Side-chain changes in a nanobody against a Sphingomonas TonB C-terminal domain-containing protein

The starting design is a 113-residue nanobody set against a TonB C-terminal domain-containing protein from Sphingomonas, of which the sequence here may be a single domain.

Target sequence: MDWTTLPDLPYRTAPQMTPAMHDWARGQVRARKCRARRLVDGRPAVRVEVAVLVHSEDGVRATIPRAIGCPSIEQYAAGLVAGFSRNNLTQRTAAPGAAWYRATVTFAWRQ

Starting nanobody: QVQLQESGGGLVQAGGSLRLSCAASGNSVSDYIMGWYRQAPGKEREFVAAIFFGDRTMYADSVKGRFTISRDNAKNTVYLQMNSLKPEDTAVYYCASIDRDYWGQGTQVTVSS

Folding the sequences together gives this model.
Amino acid sequence: MDWTTLPDLPYRTAPQMTPAMHDWARGQVRARKCRARRLVDGRPAVRVEVAVLVHSEDGVRATIPRAIGCPSIEQYAAGLVAGFSRNNLTQRTAAPGAAWYRATVTFAWRQ
Amino acid sequence: QVQLQESGGGLVQAGGSLRLSCAASGNSVSDYIMGWYRQAPGKEREFVAAIFFGDRTMYADSVKGRFTISRDNAKNTVYLQMNSLKPEDTAVYYCASIDRDYWGQGTQVTVSS
Repeated sequence: MDWTTLPDLPYRTAPQMTPAMHDWARGQVRARKCRARRLVDGRPAVRVEVAVLVHSEDGVRATIPRAIGCPSIEQYAAGLVAGFSRNNLTQRTAAPGAAWYRATVTFAWRQ
Repeated sequence: QVQLQESGGGLVQAGGSLRLSCAASGNSVSDYIMGWYRQAPGKEREFVAAIFFGDRTMYADSVKGRFTISRDNAKNTVYLQMNSLKPEDTAVYYCASIDRDYWGQGTQVTVSS
């Protein structure tokens, strides 16, 4: 999968990250299941890209997280993206058939 | 919009079981990613369990194999079955719609030795 060429998933309404989602990821990092990076503002963060297969008639068929060495966060991010995209794409695809898109989930919290 | 009300908390001996319920009014629980969080005195709120669309579930490591999240769409209710309870499970347990940031008021679970 060439992640750099995937178009962004076209959400009808941009999803909003909630405190509960960030708190979950913080718990994974505190349990040493993942290493966070630091944002410019100093907050710890984990960024997960998710490939989304969208079929013109069926909608979302698959979500596949990019491997970042954090299996639990990867699976959680894939589950979130499946939920964010449910009945929430501007159109299923521009062309007949199926196409791959990229969705990005960024978890960030205060220390 | 949804309102969430937890019930089923109480005092139980270690090794015992409780079933928490989260009754929703308004929208269907099937429209949300639902979860359970808990907060012990003097500690930060922590994730316990989540149920996603397609009934995919995730659990905190500390509860895997002991707790089960489920939902009954006909009753518009999310459950947390808690088995093999430990004193460390003592906390206020909150039901939440994780994707919409709706929260219940919490129900106390106390596990004695």

All structures and all effects on binding come from computer predictions, not from measurements. Residues are numbered sequentially along each chain, not by an antibody scheme.

The nanobody's CDR2 loop lies across a helical stretch of the target. Its Phe52 covers target Tyr76, Gly79 and Leu80, its Phe53 meets target Gly83 and Arg86, and its Met58 sits among target Trp24, Ser72, Gln75 and Tyr76. In CDR1, Ile33 rests on target Leu80, and the backbone of Ser30 hydrogen-bonds to target Arg86. In CDR3, Ile98 lies against target Met21 and makes a backbone hydrogen bond to target Thr18, while Asp101 meets target Thr18 and Pro19. The framework also takes part, with Phe47 against target Trp24 and salt bridges from Glu44, Arg45 and Asp61.

Each variant is built on the running best, which at first is this design. Changed residues always belong to the nanobody.

1. Leucine in place of Phe52, proline in place of Asp99 and asparagine in place of Arg100 are predicted to weaken binding greatly. The variant cannot be placed reliably on the target. Leucine may cover target Tyr76, Gly79 and Leu80 less fully than the ring, and proline may distort CDR3, but the effects cannot be separated.

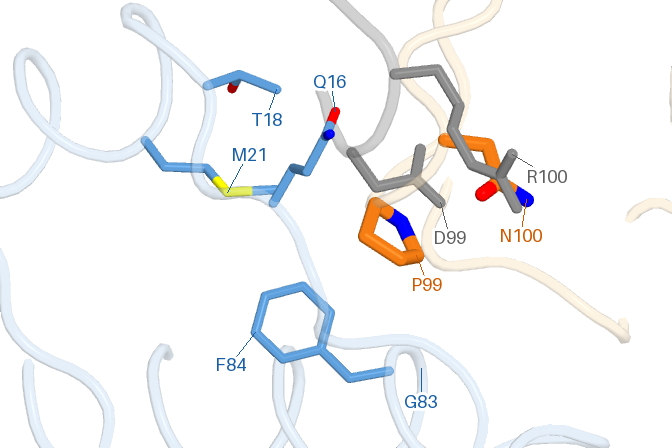
Proline in place of Asp99 and asparagine in place of Arg100 near target Gln16, Thr18 and Met21, with old side chains gray, new ones orange and target residues blue. Throughout, dashed lines are the polar contacts of just the one model drawn; the text counts only contacts that most of the models share.

2. With isoleucine in place of Phe52, lysine in place of Arg100 and asparagine in place of Asp101, the design ranks far lower. No dependable complex emerges. Both variants lacking the Phe52 ring fare badly, which suggests that the target helix suits a flat aromatic face, although neither tests that change alone.

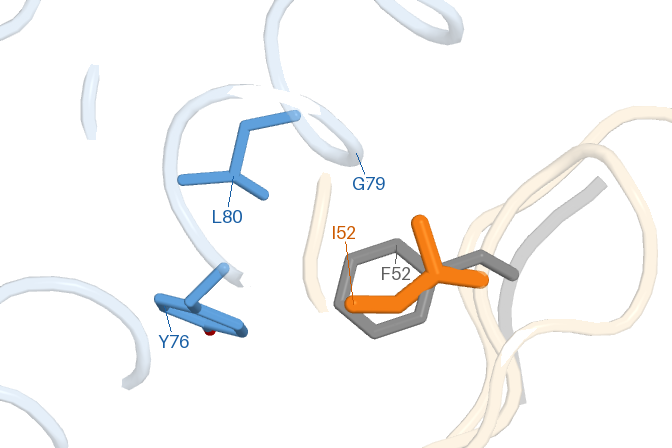
Isoleucine in place of Phe52, with target Tyr76, Gly79 and Leu80.

3. Isoleucine in place of Phe53 and phenylalanine in place of Asp101 underperform badly in silico. The original residues touch target Gly83 and Arg86, and target Thr18 and Pro19, respectively. Disturbing either patch could be responsible, but the variant's position is too uncertain to tell. The starting design remains the running best.

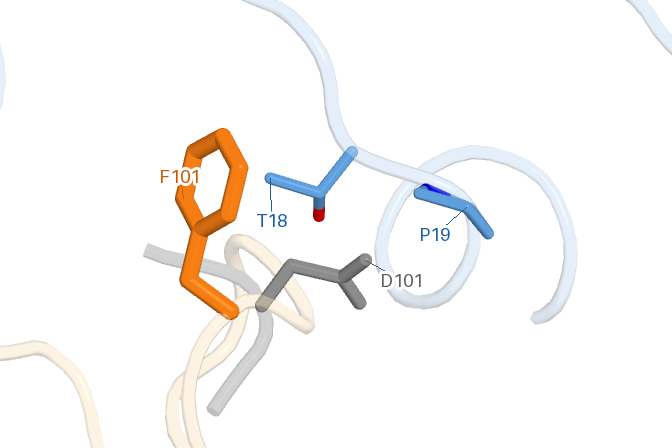
Phenylalanine in place of Asp101, overlaid on the earlier design's pose beside target Thr18 and Pro19.

4. A variant with asparagine in place of Asp31, lysine in place of Gly54 and lysine in place of Arg100 scores above the starting design and becomes the running best. Asn31 and Lys54 graze target Arg86 and Arg61, respectively, from positions that had no steady contact. Lys100 brushes target Thr18 as arginine did, and the salt bridge from nanobody Arg45 to target Asp23 disappears. These contacts do not explain the gain.

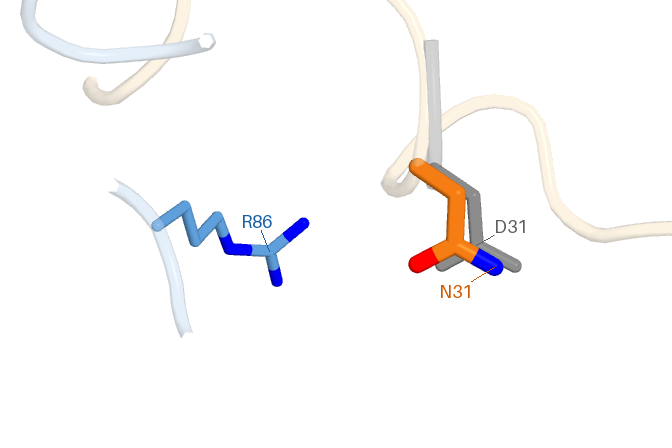
Asparagine in place of Asp31, with target Arg86.

5. Arginine in place of Ile98 is predicted to weaken binding sharply. Isoleucine offers target Met21 a compact, nonpolar surface, whereas the arginine variant finds no convincing fit. This single change shows that the position matters, probably because a long, charged side chain is hard to accommodate there.

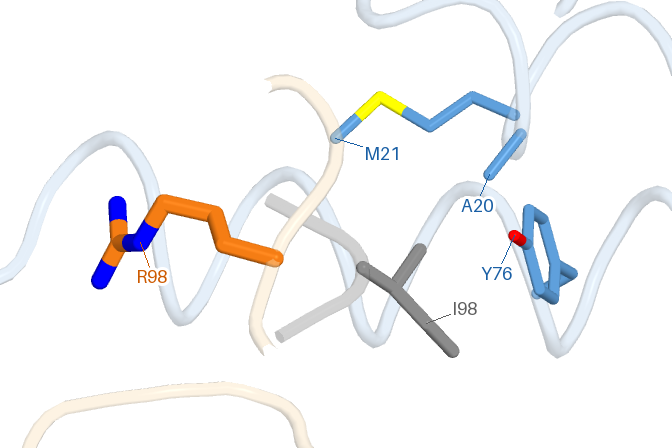
Arginine in place of Ile98, overlaid on the earlier design's pose near target Ala20, Met21 and Tyr76.

6. Serine in place of Met58 and asparagine in place of Ile98 rank far lower than the running best. Small polar groups replace the hydrophobic side chains that met target Trp24, Tyr76 and Met21, and the binding mode becomes uncertain. Lost nonpolar contact is a plausible cause, at either position or both.

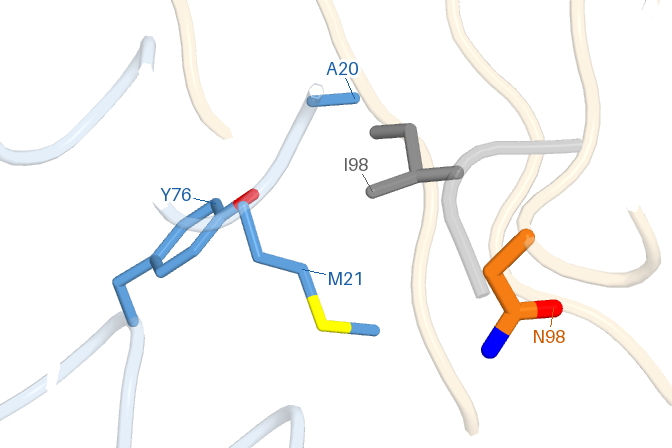
Asparagine in place of Ile98, overlaid on the earlier design's pose near target Ala20, Met21 and Tyr76.

7. Tyrosine in place of Ser30 and aspartate in place of Asn31 are predicted to strengthen binding greatly, and both are carried forward. Tyr30 keeps the backbone hydrogen bond to target Arg86, while Asp31 turns a glancing contact with that arginine into a salt bridge. The starting design has Asp31 without this bridge, so its surroundings, perhaps Tyr30, seem to help the charges meet.

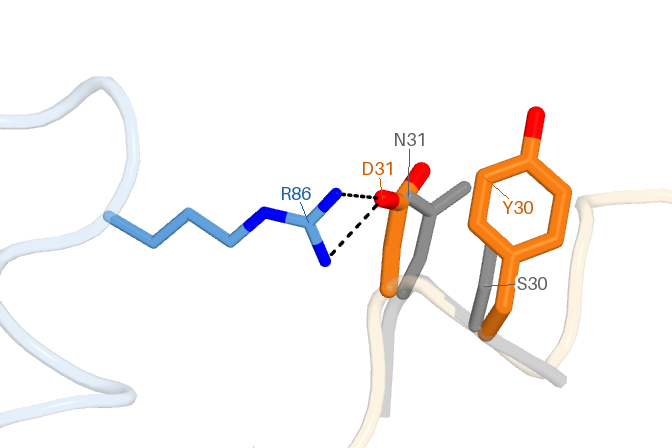
Tyrosine in place of Ser30 and aspartate in place of Asn31, with target Arg86.

8. Glycine in place of Asp31, histidine in place of Ile33 and methionine in place of Ile98 together score far below the running best. No trustworthy arrangement is found. Glycine removes the charge facing target Arg86, histidine brings polarity toward target Leu80, and methionine alters the shape beside target Met21. Any of these could contribute.

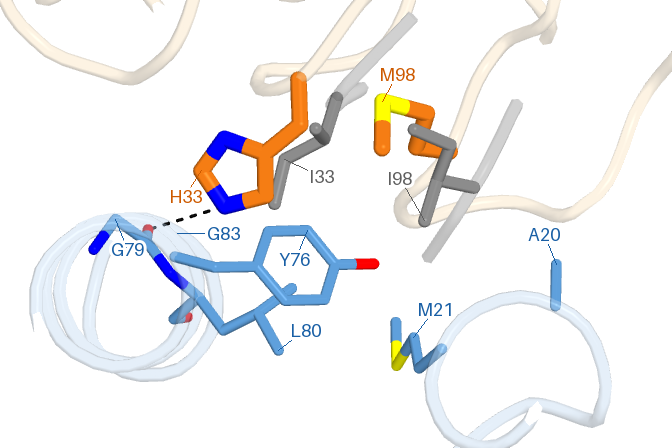
Histidine in place of Ile33 and methionine in place of Ile98, with target Met21, Tyr76 and Leu80.

9. With histidine in place of Tyr30, alanine in place of Phe53 and valine in place of Asp101, the design underperforms by a wide margin in silico. Its contacts cannot be read reliably. Alanine is probably too small to replace the ring against target Ala82, Gly83 and Arg86, though the other changes may share the blame.

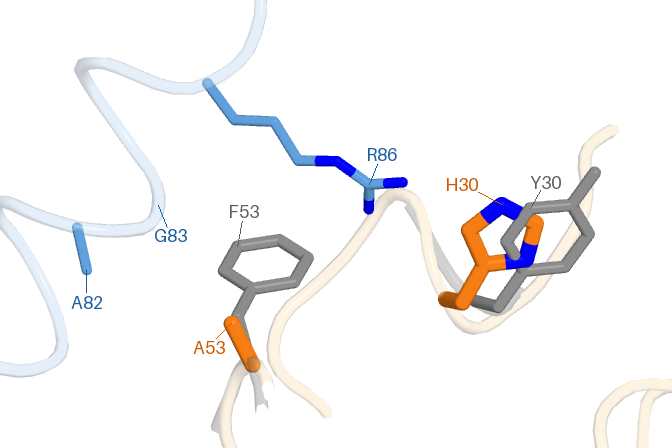
Alanine in place of Phe53 and histidine in place of Tyr30, overlaid on the earlier design's pose near target Ala82, Gly83 and Arg86.

10. Asparagine in place of Tyr30 and tyrosine in place of Ile98 rank far lower, leaving the nanobody without a well-defined position. Residue 30 bonds to target Arg86 through its backbone, which asparagine could in principle still do. Suspicion therefore leans toward the bulky ring near target Met21, without proof.

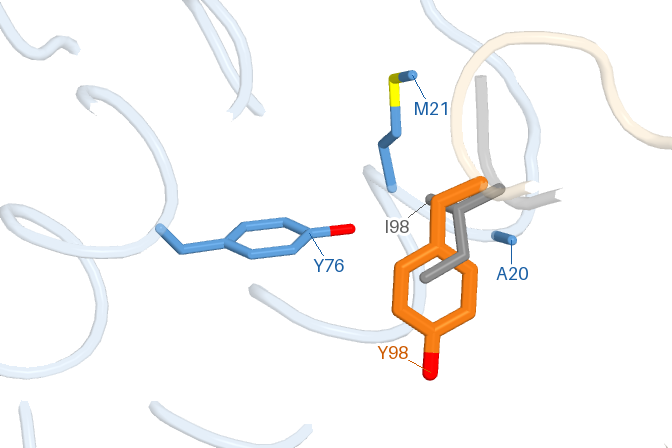
Tyrosine in place of Ile98, with target Ala20, Met21 and Tyr76.

11. Combining tryptophan in place of Phe53, proline in place of Ile98 and tyrosine in place of Asp101 is predicted to weaken binding severely. The modelled complex is unreliable. Proline constrains the backbone and lacks an amide hydrogen, so it may upset the bond from residue 98 to target Thr18, but the two enlarged side chains could also matter.

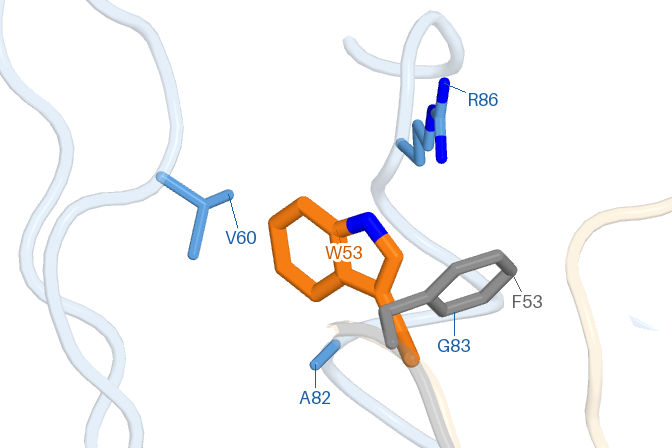
Tryptophan in place of Phe53, with target Val60, Ala82, Gly83 and Arg86.

12. Methionine in place of Arg56 outperforms the running best in silico and is kept. Arginine hydrogen-bonds to the backbone of target Gln75, whereas methionine lies against that residue. A flexible, uncharged side chain may suit this spot because it costs less to withdraw from water, even at the price of a hydrogen bond.

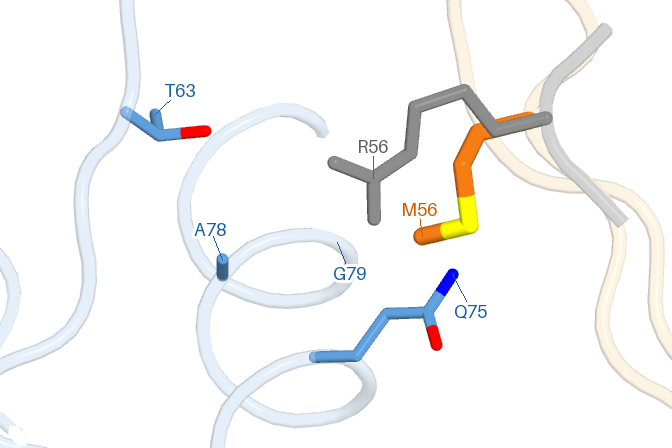
Methionine in place of Arg56, with target Thr63, Gln75, Ala78 and Gly79.

13. Serine in place of Asp31 and methionine in place of Ile98 score below the new running best. The salt bridge to target Arg86 is lost. Met98 keeps the backbone bond to target Thr18 but trades target Met21 for Ala20, Trp24 and Tyr76. Nanobody Tyr32 also gains contact with target Gly83 and Phe84, and nanobody Ile33 with target Tyr76, so broader contact need not mean a better design.

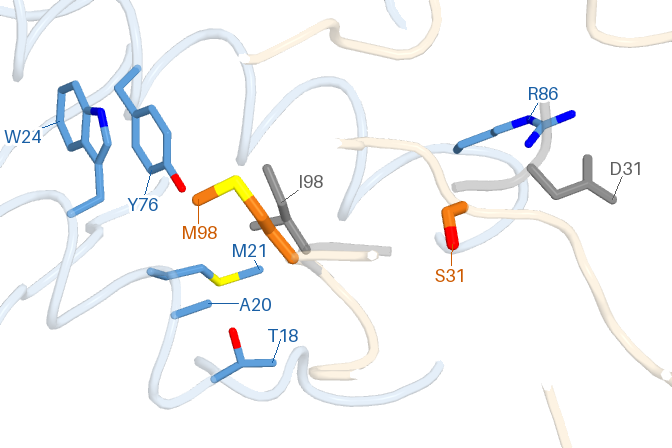
Methionine in place of Ile98 and serine in place of Asp31, with target Thr18, Ala20, Met21, Trp24, Tyr76 and Arg86.

14. Glutamate in place of Asp31 leaves predicted binding about unchanged and is not adopted. The longer side chain retains the negative charge but only skims target Arg86. The salt bridge itself thus appears dispensable, at least while an acidic residue stays nearby.

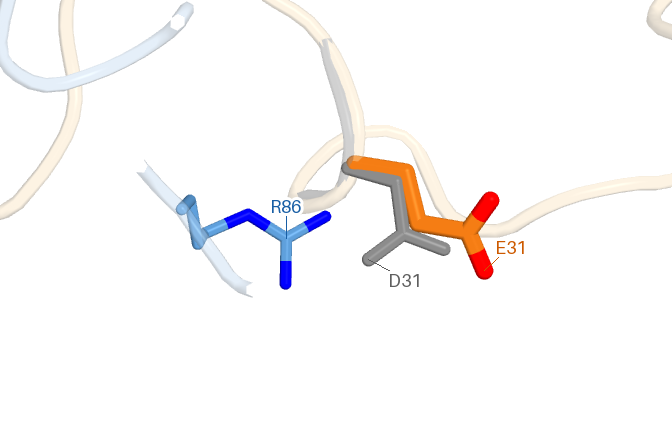
Glutamate in place of Asp31, with target Arg86.

15. A variant carrying tryptophan in place of Tyr30, asparagine in place of Thr57 and tyrosine in place of Lys100 ranks lower. The backbone bond to target Arg86 persists, and residues 57 and 100 remain in faint contact with target Gln75 and Thr18, respectively. Nothing in these contacts accounts for the decline.

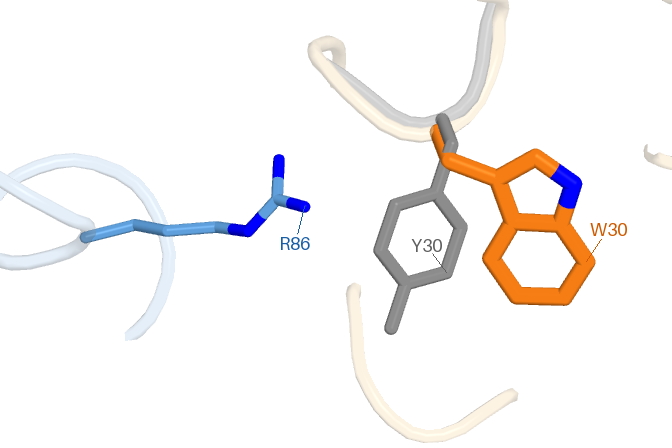
Tryptophan in place of Tyr30, with target Arg86.

16. Tryptophan in place of Phe53, now on its own, scores about level with the running best, so phenylalanine stays. The larger ring holds on to target Ala82 and Arg86 and also reaches target Val60. This tolerance suggests that the drop in variant 11 owes more to its other changes.

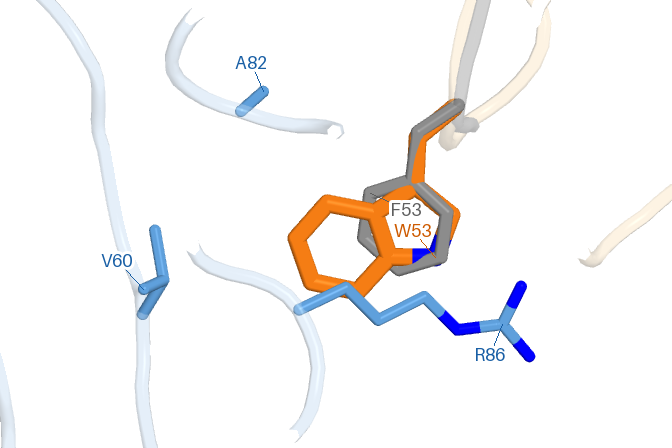
Tryptophan in place of Phe53, with target Val60, Ala82 and Arg86.

17. Phenylalanine in place of Ile98 is predicted to weaken binding greatly, and no credible docking remains. Both side chains are hydrophobic, so that property alone is not enough. The space beside target Met21 seems to suit branched isoleucine much better than a rigid ring.

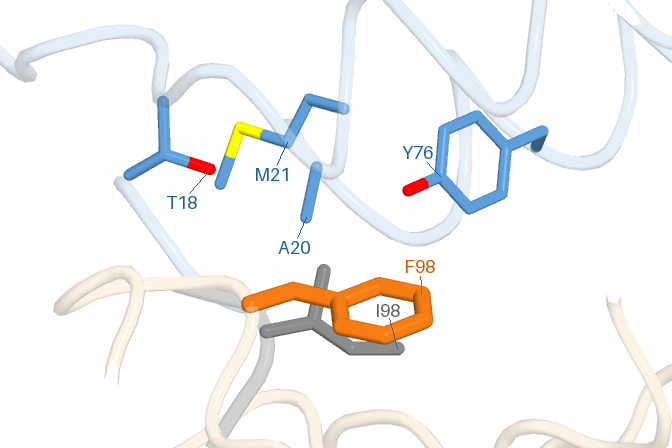
Phenylalanine in place of Ile98, with target Thr18, Ala20, Met21 and Tyr76.

18. Threonine in place of Asp99 underperforms heavily in silico. Aspartate only brushes target Gln16, Thr18 and Met21, while threonine settles against that methionine. Elsewhere, nanobody Tyr32 comes against target Arg86 and nanobody Asp31 loses its salt bridge. Asp99 may help arrange the loops, since variant 14 suggests that losing the bridge alone would not cost this much.

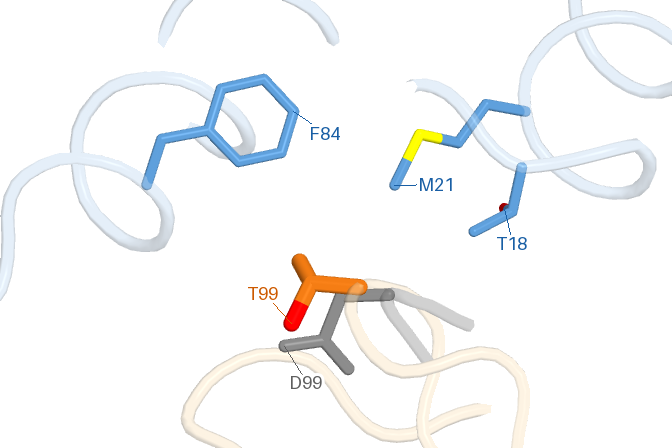
Threonine in place of Asp99, with target Thr18, Met21 and Phe84.

19. Tyrosine in place of Asp99 and asparagine in place of Asp101 score far below the running best. Tyr99 contacts target Met21, Leu80, Gly83 and Phe84, hydrogen-bonding to the backbone of all but Met21, and Asn101 adds target Pro19 to its contact with Thr18. Yet the same rearrangement around target Arg86 recurs, which supports an indirect role for Asp99 that new contacts do not replace.

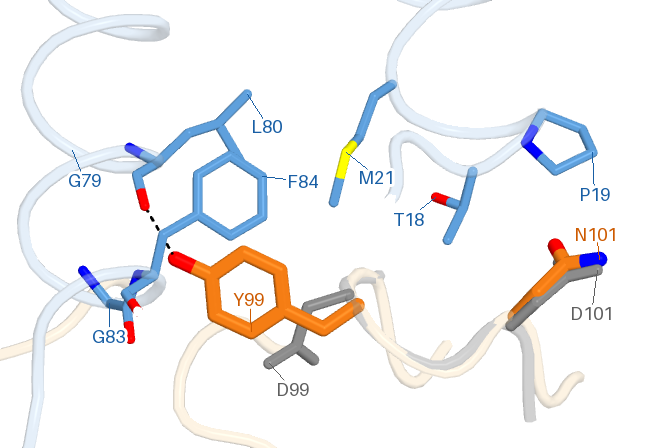
Tyrosine in place of Asp99 and asparagine in place of Asp101, with target Thr18, Pro19, Met21, Leu80, Gly83 and Phe84.

The best design overall is variant 12, which ranks far higher than the start and has a confidently predicted interface. It carries tyrosine in place of Ser30, lysine in place of Gly54, methionine in place of Arg56 and lysine in place of Arg100, with Asp31 restored.

Final nanobody: QVQLQESGGGLVQAGGSLRLSCAASGNSVYDYIMGWYRQAPGKEREFVAAIFFKDMTMYADSVKGRFTISRDNAKNTVYLQMNSLKPEDTAVYYCASIDKDYWGQGTQVTVSS

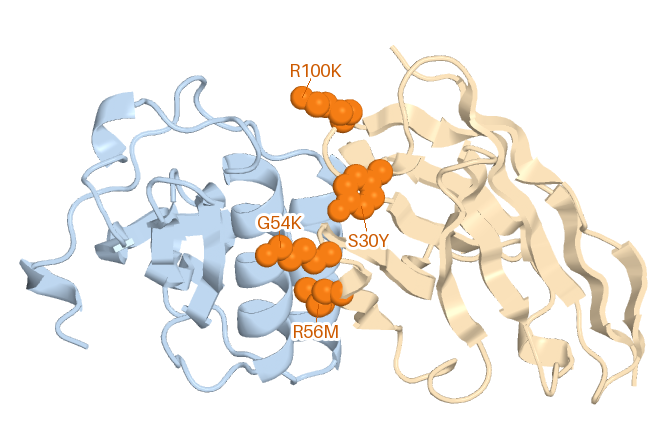
The whole final complex, with the target pale blue, the nanobody pale orange and the side chains that differ from the start as orange spheres.

Against this target, the predictions favor a hydrophobic core made of nanobody Ile33 and Phe52 at target Leu80, nanobody Phe47 and Met58 at target Trp24, and nanobody Ile98 at target Met21. The evidence is firmest for isoleucine at 98, since positions 33, 52 and 58 change only alongside others and 47 is untested. Position 53 accepts either phenylalanine or tryptophan, and position 56 does better with methionine than arginine beside target Gln75.

Around that core, the predictions favor nanobody Tyr30 paired with an acidic residue at 31 near target Arg86, and aspartate at 99 despite its slight contact. The best design also retains nanobody Asp101 against target Thr18 and framework salt bridges to target Arg30 and Lys33. The predictions argue against arginine or an aromatic ring at 98, against replacing Asp99 to gain contact and, more tentatively, against removing the rings at 52 and 53.